Designing a minibinder against bacterial TsaE

The site on TsaE, a bacterial protein of tRNA threonylcarbamoyladenosine biosynthesis, posed a problem of mixed chemistry. Exposed hydrophobic side chains lay beside acidic ones on a largely helical surface. Covering a nonpolar group is usually favorable, but taking water away from a charge is costly.

The target sequence: MIFETATEQATIALGTQLARFLKPGSVVAFYGDLGTGKTTMIKGFARGLGVQETVKSPSFVIITEYQGRLPVYHIDLYRLKSTAELIEIGLEFYLHGDGVCLIEWADRAESFLPPNTIRIRLSLTPNGREISVEGLDPGLAQELKQLV

The starting minibinder, 93 residues long: GSEVIEERPFRNRLEAVAAVEALIYAAVKLQSERLGLSEQEAIAAYREVVRAIFDRPKEFLRDLSDGDELEFSYRGRRFRITVRNRTFTAREL

Structure prediction before any mutation:
């Protein structure tokens, strides 16, 4: 499923709508180069999950926990280089937990991701951003198309 | 009797999670190296061990009372992680 957004606020709004389909144990993987809007869309997800704290790009913290209607784990793998480092942060615990994982730079942990991971790819276009969403249940994907 | 493999202090829940998972890996790696397994084989084994004990690390990490224990087995060896004074200690039994 492919969306286009022209503004930062439209990207946030899309994330807010997609958050409605998340449930305990959901894993959302974000892909895209620096500056494509991964953290912006994660702000939308956090808002849709009822997180009241300000969501920012992690600088020195790999895992940030927020509380919405579910625990929300914002995981930024930009700095990690090896599988051993994924073990050292306890990634396996979060992926099999009851919260929601929002993972930036998810290609660094591809072999760890559960089969039902929702995958979101962002790229820049002349008019804004193109956002690809994969791994939603077909019935939910149809419902989402009616809301956009 | 038991031999200490590794200890990890923690200050908060995120550090506690990381410490317990790292100690499970340290135990799996120790026995995997004895058996001549590669690092990739040890990592795969660690993930299988974590999945096999599924809810027990979650329960262990929920309360974190001094003296609490998490036990597991791998390739014929037994291991225990205990918590005391905000420190986890992994031991081979």
């Amino acid at each position: 499923m492919i969306f286009e957004t022209a503004t930062e606020q439209a990207t946030i709004a899309l994330g807010t709508q997609l958050a409605r389909f998340l449930k305990p144990g959901s894993v959302v993987a974000f892909y895209g180069d620096l500056g494509t809007g991964k953290t912006t869309m994660i702000k939308g997800f956090a808002r849709g999950l009822g997180v009241q704290e300000t969501v920012k790009s992690p600088s020195f913290v790999i895992i940030t926990e927020y509380q919405g209607r579910l625990p929300v784990y914002h995981i930024d793998l930009y700095r990690l280089k090896s599988t051993a480092e994924l073990i050292e942060i306890g990634l396996e615990f979060y992926l099999h937990g009851d919260g929601v994982c929002l993972i930036e730079w998810a290609d660094r942990a591809e072999s760890f991701l559960p089969p039902n991971t929702i995958r979101i790819r962002l790229s820049l276009t002349p008019n804004g951003r193109e956002i690809s969403v994969e791994g939603l249940d077909p019935g939910l994907a149809q419902e989402l198309k009616q809301l956009v | 009797g038991s031999e200490v493999i590794e200890e990890r202090p923690f200050r908060n829940r995120l550090e506690a999670v990381a410490a317990v998972e790292a100690l499970i890996y340290a135990a799996v790696k120790l026995q995997s190296e004895r058996l001549g397994l590669s690092e990739q084989e040890a990592i795969a084994a660690y993930r299988e061990v974590v999945r096999a004990i599924f809810d027990r690390p979650k329960e262990f990490l929920r309360d974190l009372s001094d003296g609490d224990e998490l036990e597991f087995s791998y390739r014929g060896r037994r291991f225990r992680i205990t918590v005391r004074n905000r420190t986890f200690t992994a031991r081979e039994l």

All structures and outcomes here were computed rather than measured, with each effect estimated by comparing predicted interfaces. Every trial made one or more replacements in the best binder so far, called the working design.

Trial 1 replaced I with N at position 43, in helix 2, and conferred greatly diminished predicted binding. I43 had rested against target T83 and I87, whereas the variant had no reliable pose. A polar amide probably suited this nonpolar contact poorly.

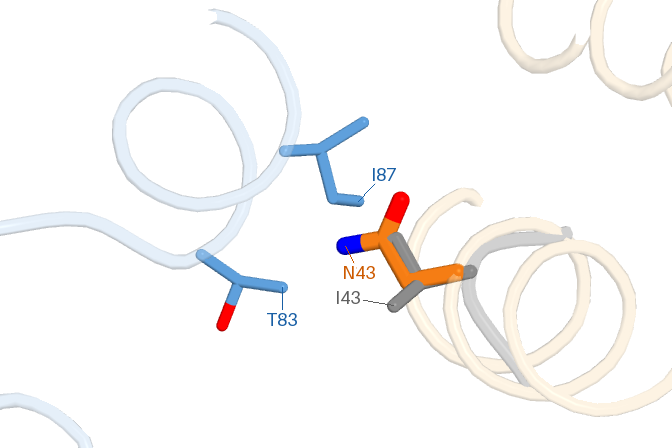
I to N at position 43 near target T83 and I87, with the old side chain gray, the new one orange and target residues blue. Each close-up shows one of several predicted models, with close polar atoms joined by dashes; the description keeps to bonds found in a majority of the models.

Trial 2 set R to F at position 47, in helix 2, against the working design, which held a large predicted advantage. R47 had touched target F112, formed a salt bridge with E92 and hydrogen-bonded to the backbone of S111 and F112. Phenylalanine could supply neither polar interaction, perhaps explaining why the variant could not be placed with confidence.

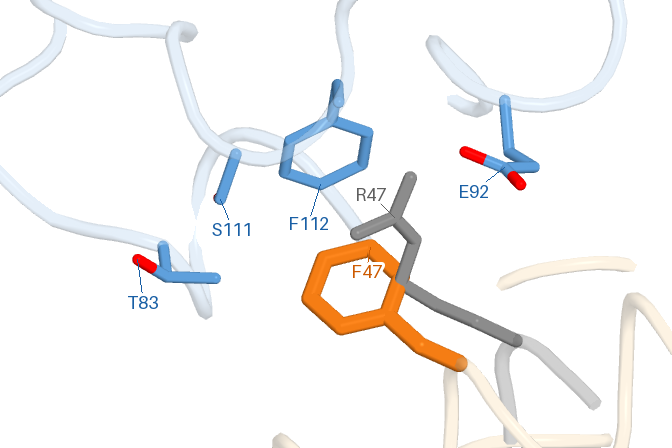
R to F at position 47, with target E92, S111 and F112.

With V to L at position 17, in helix 1, modelled binding was reduced in trial 3. V17 had contacted target F93 and Y94, but leucine kept only F93. Branching farther from the backbone apparently fitted these rings less well.

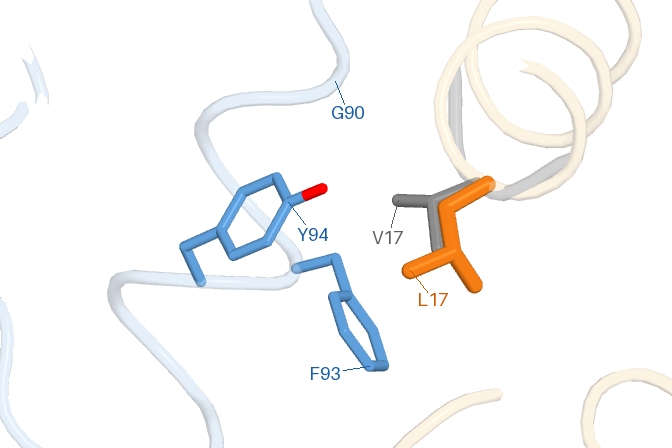
V to L at position 17, beside target G90, F93 and Y94.

In trial 4, V to F at position 17 conferred much weaker predicted binding than the working design. Valine's fit against target F93 and Y94 gave way to an uncertain pose, suggesting that a ring was too bulky here.

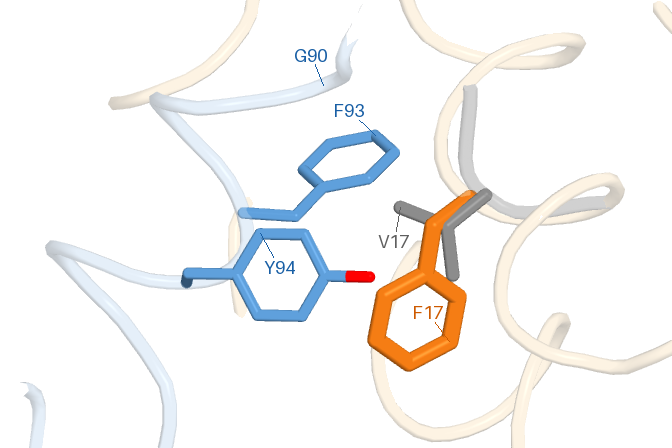
V to F at position 17, beside target G90, F93 and Y94.

Trial 5 tried V to I at position 17, and the predicted advantage went to the variant. Isoleucine retained target F93 and Y94, while binder Y46 gained contact with target E92. It plausibly filled more space while preserving valine's branching near the backbone. I17 entered the working design.

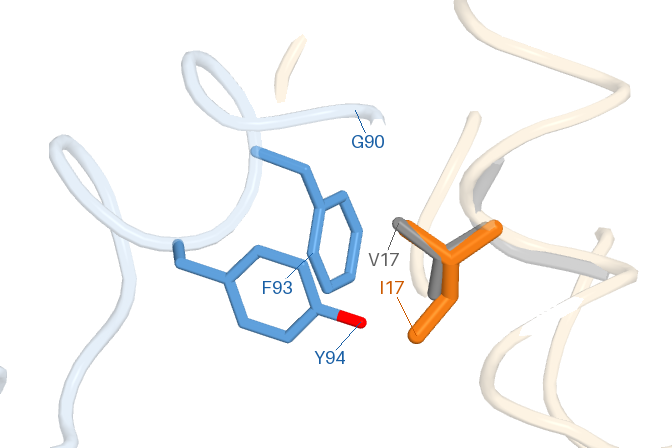
V to I at position 17, beside target G90, F93 and Y94.

With E to R at position 21, in helix 1, expected binding fell sharply in trial 6. E21 had lain against target G90 and F93, and no dependable pose emerged with arginine. Despite the acidic surroundings, a longer, positive side chain seemed unsuited to this spot.

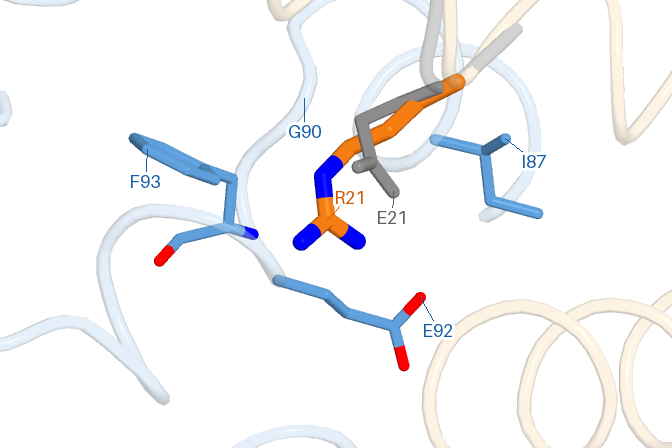
E to R at position 21, with target G90, E92 and F93.

Trial 7 combined A to L at position 22, in helix 1, with R to N at position 51, in helix 2, and greatly diminished predicted binding. L22 pressed on target E88, which alanine had only grazed. N51 kept a hydrogen bond to target H96 but lost the salt bridge to E92. Binder R8 also lost its salt bridge to target E88, and binder L14 its contact with target Y94. Leucine may have crowded the acid, but neither replacement was tested alone.

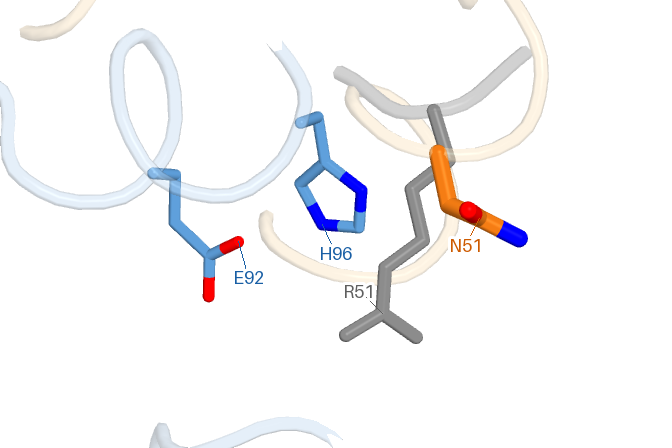
R to N at position 51, with target E92 and H96.

Trial 8 compared A to E at position 22 plus Y to R at position 25, both in helix 1, with the working design, and the prediction strongly favored the latter. The variant's placement was uncertain. Glutamate might have repelled target E88, or arginine might have substituted poorly for the ring that covered target I87.

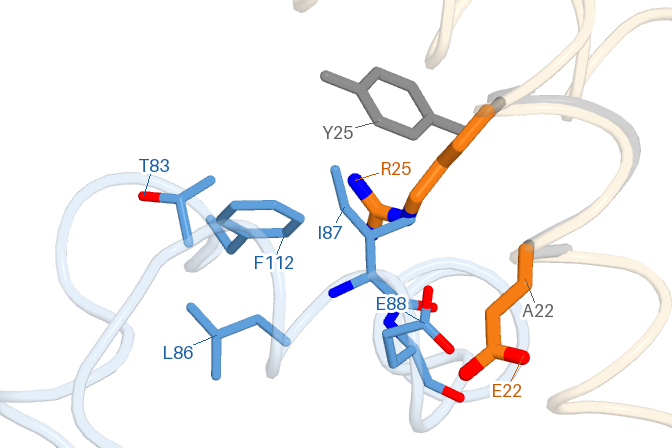
Y to R at position 25 and A to E at position 22, overlaid on the earlier pose near target I87 and E88.

With R to Q at position 51, predicted binding was roughly maintained in trial 9. Glutamine still touched target H96 but gave up the hydrogen bond to it and the salt bridge to target E92, so both seemed dispensable. The working design kept R51.

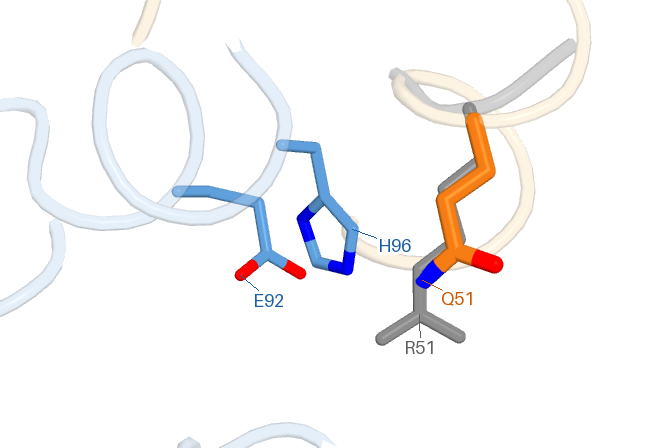
R to Q at position 51, with target E92 and H96.

In trial 10, I to L at position 17 and Y to V at position 25 conferred far poorer modelled binding, with no reliable pose. The old residues had covered target F93 and Y94, and target I87, respectively. Leucine had already fared poorly here, and valine may have been too short, but their shares were unresolved.

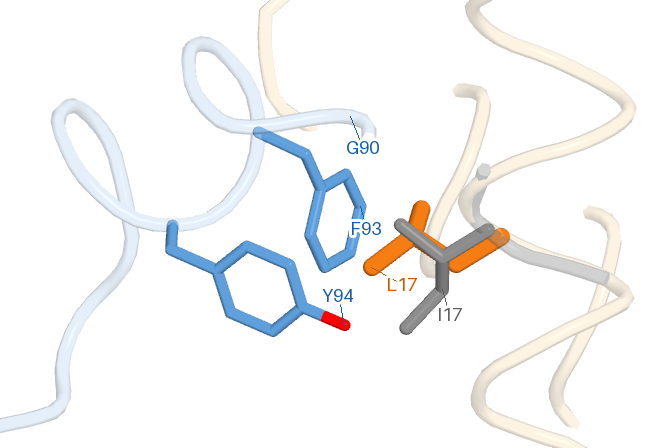
I to L at position 17, overlaid on the earlier pose near target F93 and Y94.

Trial 11 tested F to Y at position 54, in helix 2, and gave the variant a large predicted advantage. Phenylalanine had made no consistent target contact, whereas tyrosine lay against target F93 and H96. Binder E21 gained hydrogen bonds to the backbone of target E92 and F93, although some contacts vanished, including the salt bridge from binder K58 to target D98. The added hydroxyl may have favored a better seating of the ring. Y54 was carried forward.

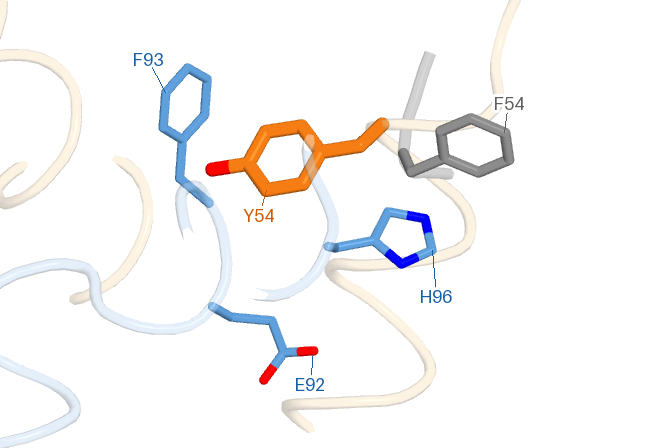
F to Y at position 54, with target E92, F93 and H96.

With R to V at position 47, computed binding was greatly reduced in trial 12. Valine touched target F112 but lost the E92 salt bridge and the backbone hydrogen bonds, and binder I17 parted from target Y94. As with phenylalanine, nonpolar surface seemed a poor substitute for arginine's reach and polar tip.

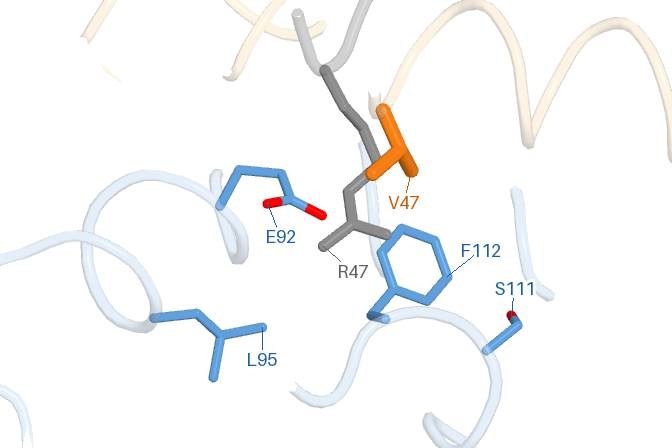
R to V at position 47, with target E92, S111 and F112.

Trial 13 paired E to D at position 21 with L to I at position 61, in helix 2, and conferred much lower predicted affinity. Aspartate kept only target G90, losing the backbone hydrogen bonds, while I61 made fuller contact with target F93. Binder R13 gained a salt bridge to target E65, and binder D55 lost a hydrogen bond to target H96. Aspartate was possibly too short, though the pairing left the cause open.

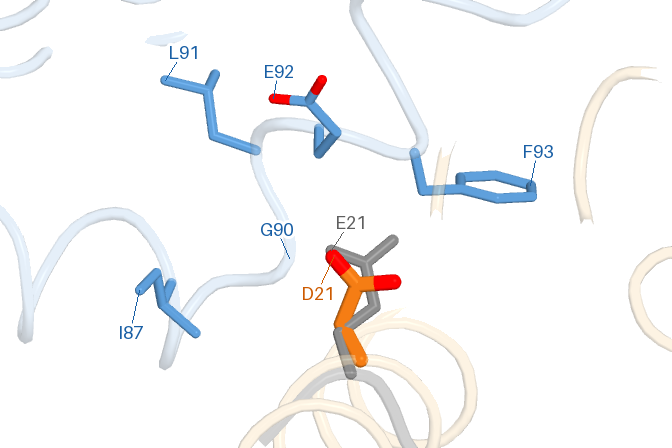
E to D at position 21, with target G90, E92 and F93.

Trial 14 weighed R to P at position 13 and V to N at position 50 against the working design, which came out far ahead in the prediction. R13 had brushed target F93 and V50 had rested on target E92, but the variant found no convincing pose. Proline could have disturbed helix 1, or asparagine the packing of helix 2.

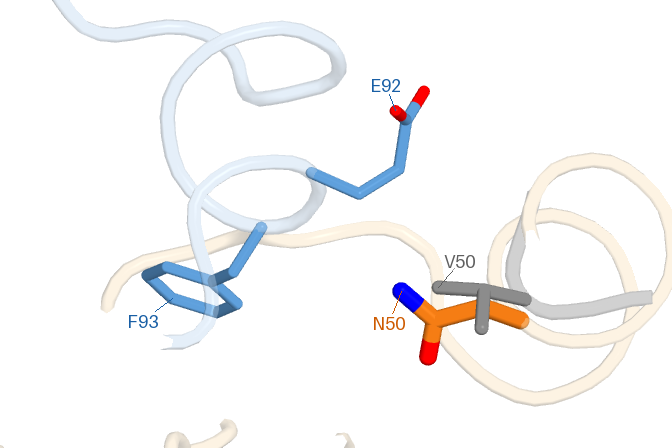
V to N at position 50, overlaid on the earlier pose near target E92 and F93.

With L to I at position 14 and P to I at position 57, predicted binding was enhanced in trial 15. In helix 1, I14 only grazed target I63 and Y94, which leucine had covered. In helix 2, I57 reached target F93, where proline had made no lasting contact. Binder Y46 and Y54 gained target E92 and G97, respectively, while binder E21 lost its backbone hydrogen bonds. The added packing may have outweighed the losses, but neither replacement could be credited alone. Both were kept.

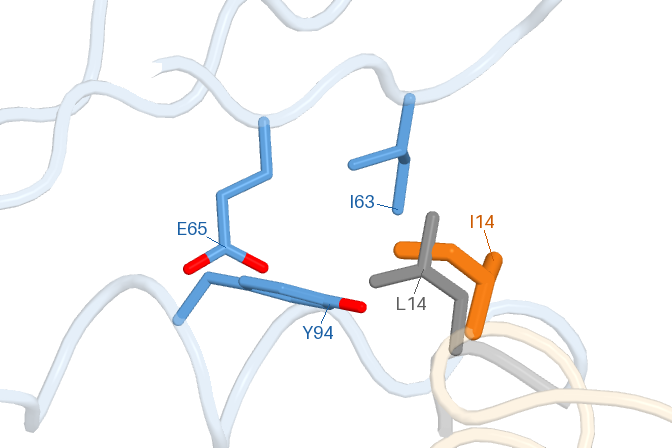
L to I at position 14, with target I63, E65 and Y94.

In trial 16, R to K at position 13 and L to F at position 61 conferred essentially no change in predicted binding. Lysine lost arginine's faint contacts with target E65 and F93, F61 met target F93 as leucine had, and binder I14 settled against target I63. Neither replacement was kept.

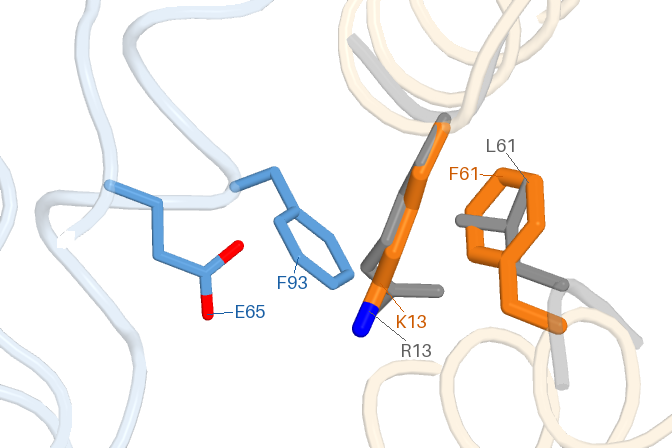
L to F at position 61 and R to K at position 13, with target E65 and F93.

Trial 17 tested Y to R at position 46, in helix 2, leaving the working design a large predicted advantage. Tyrosine had lain across target I87 and E92, which arginine merely skimmed. Binder E21 regained its backbone hydrogen bonds, but binder I43 lost its contact with target F112, and binder R47 its hydrogen bond there. The ring probably supported neighboring contacts as well as its own.

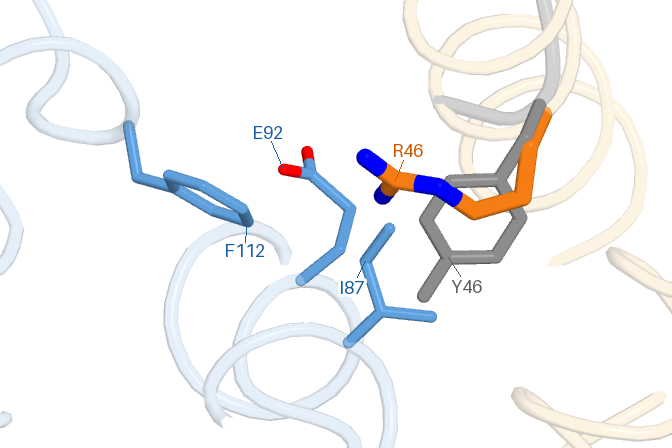
Y to R at position 46, with target I87, E92 and F112.

With R to K at position 13 alone, expected binding was about maintained in trial 18. Only marginal contacts with target E65 and F93 disappeared, and R13 stayed. This suggested that F61 had also been nearly neutral in trial 16.

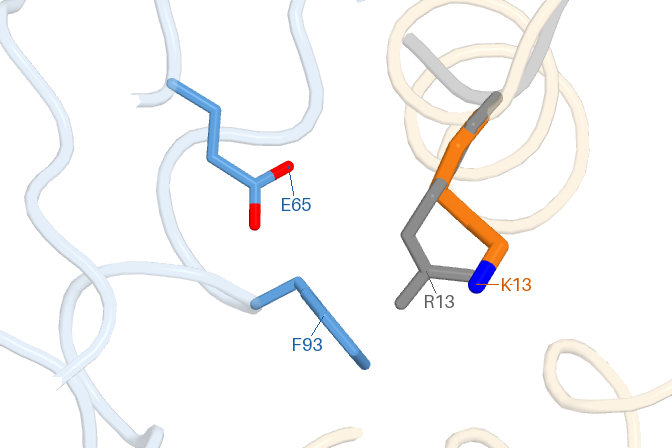
R to K at position 13, with target E65 and F93.

The best design came from trial 15 and carried I14, I17, Y54 and I57. It had a confidently modelled interface and was predicted to bind far better than the start.

Its sequence: GSEVIEERPFRNRIEAIAAVEALIYAAVKLQSERLGLSEQEAIAAYREVVRAIYDRIKEFLRDLSDGDELEFSYRGRRFRITVRNRTFTAREL

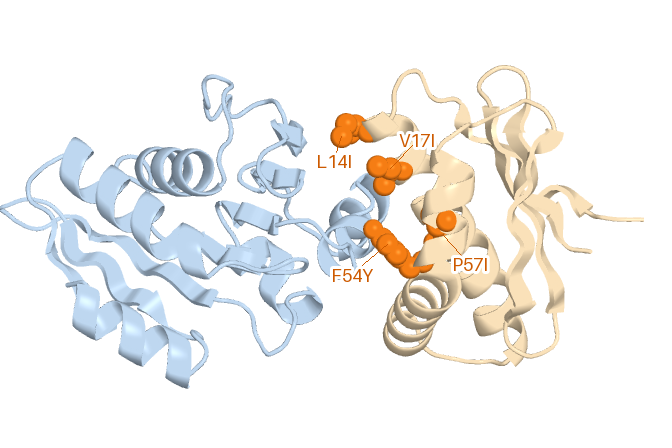
The final complex, with the target pale blue, the binder pale orange and side chains differing from the start as orange spheres.

Overall, the predictions favored a close, largely nonpolar cover over target F93, supplied by binder I17, Y54, I57 and L61. Position 17 preferred isoleucine to valine, leucine or phenylalanine, position 54 preferred tyrosine to phenylalanine, and position 61 appeared to accept leucine or phenylalanine. Around target I87, they favored hydrophobic I43 and aromatic Y46 on the binder, along with Y25, which was never replaced alone.

Among the binder's charged residues, the predictions favored keeping E21 and also R47, which engaged both target E92 and the nearby backbone. Position 51 tolerated glutamine, and position 13 lysine. They argued against a polar amide at 43, nonpolar residues at 47, and arginine at 21 or 46, however inviting the target's acids made a positive charge appear.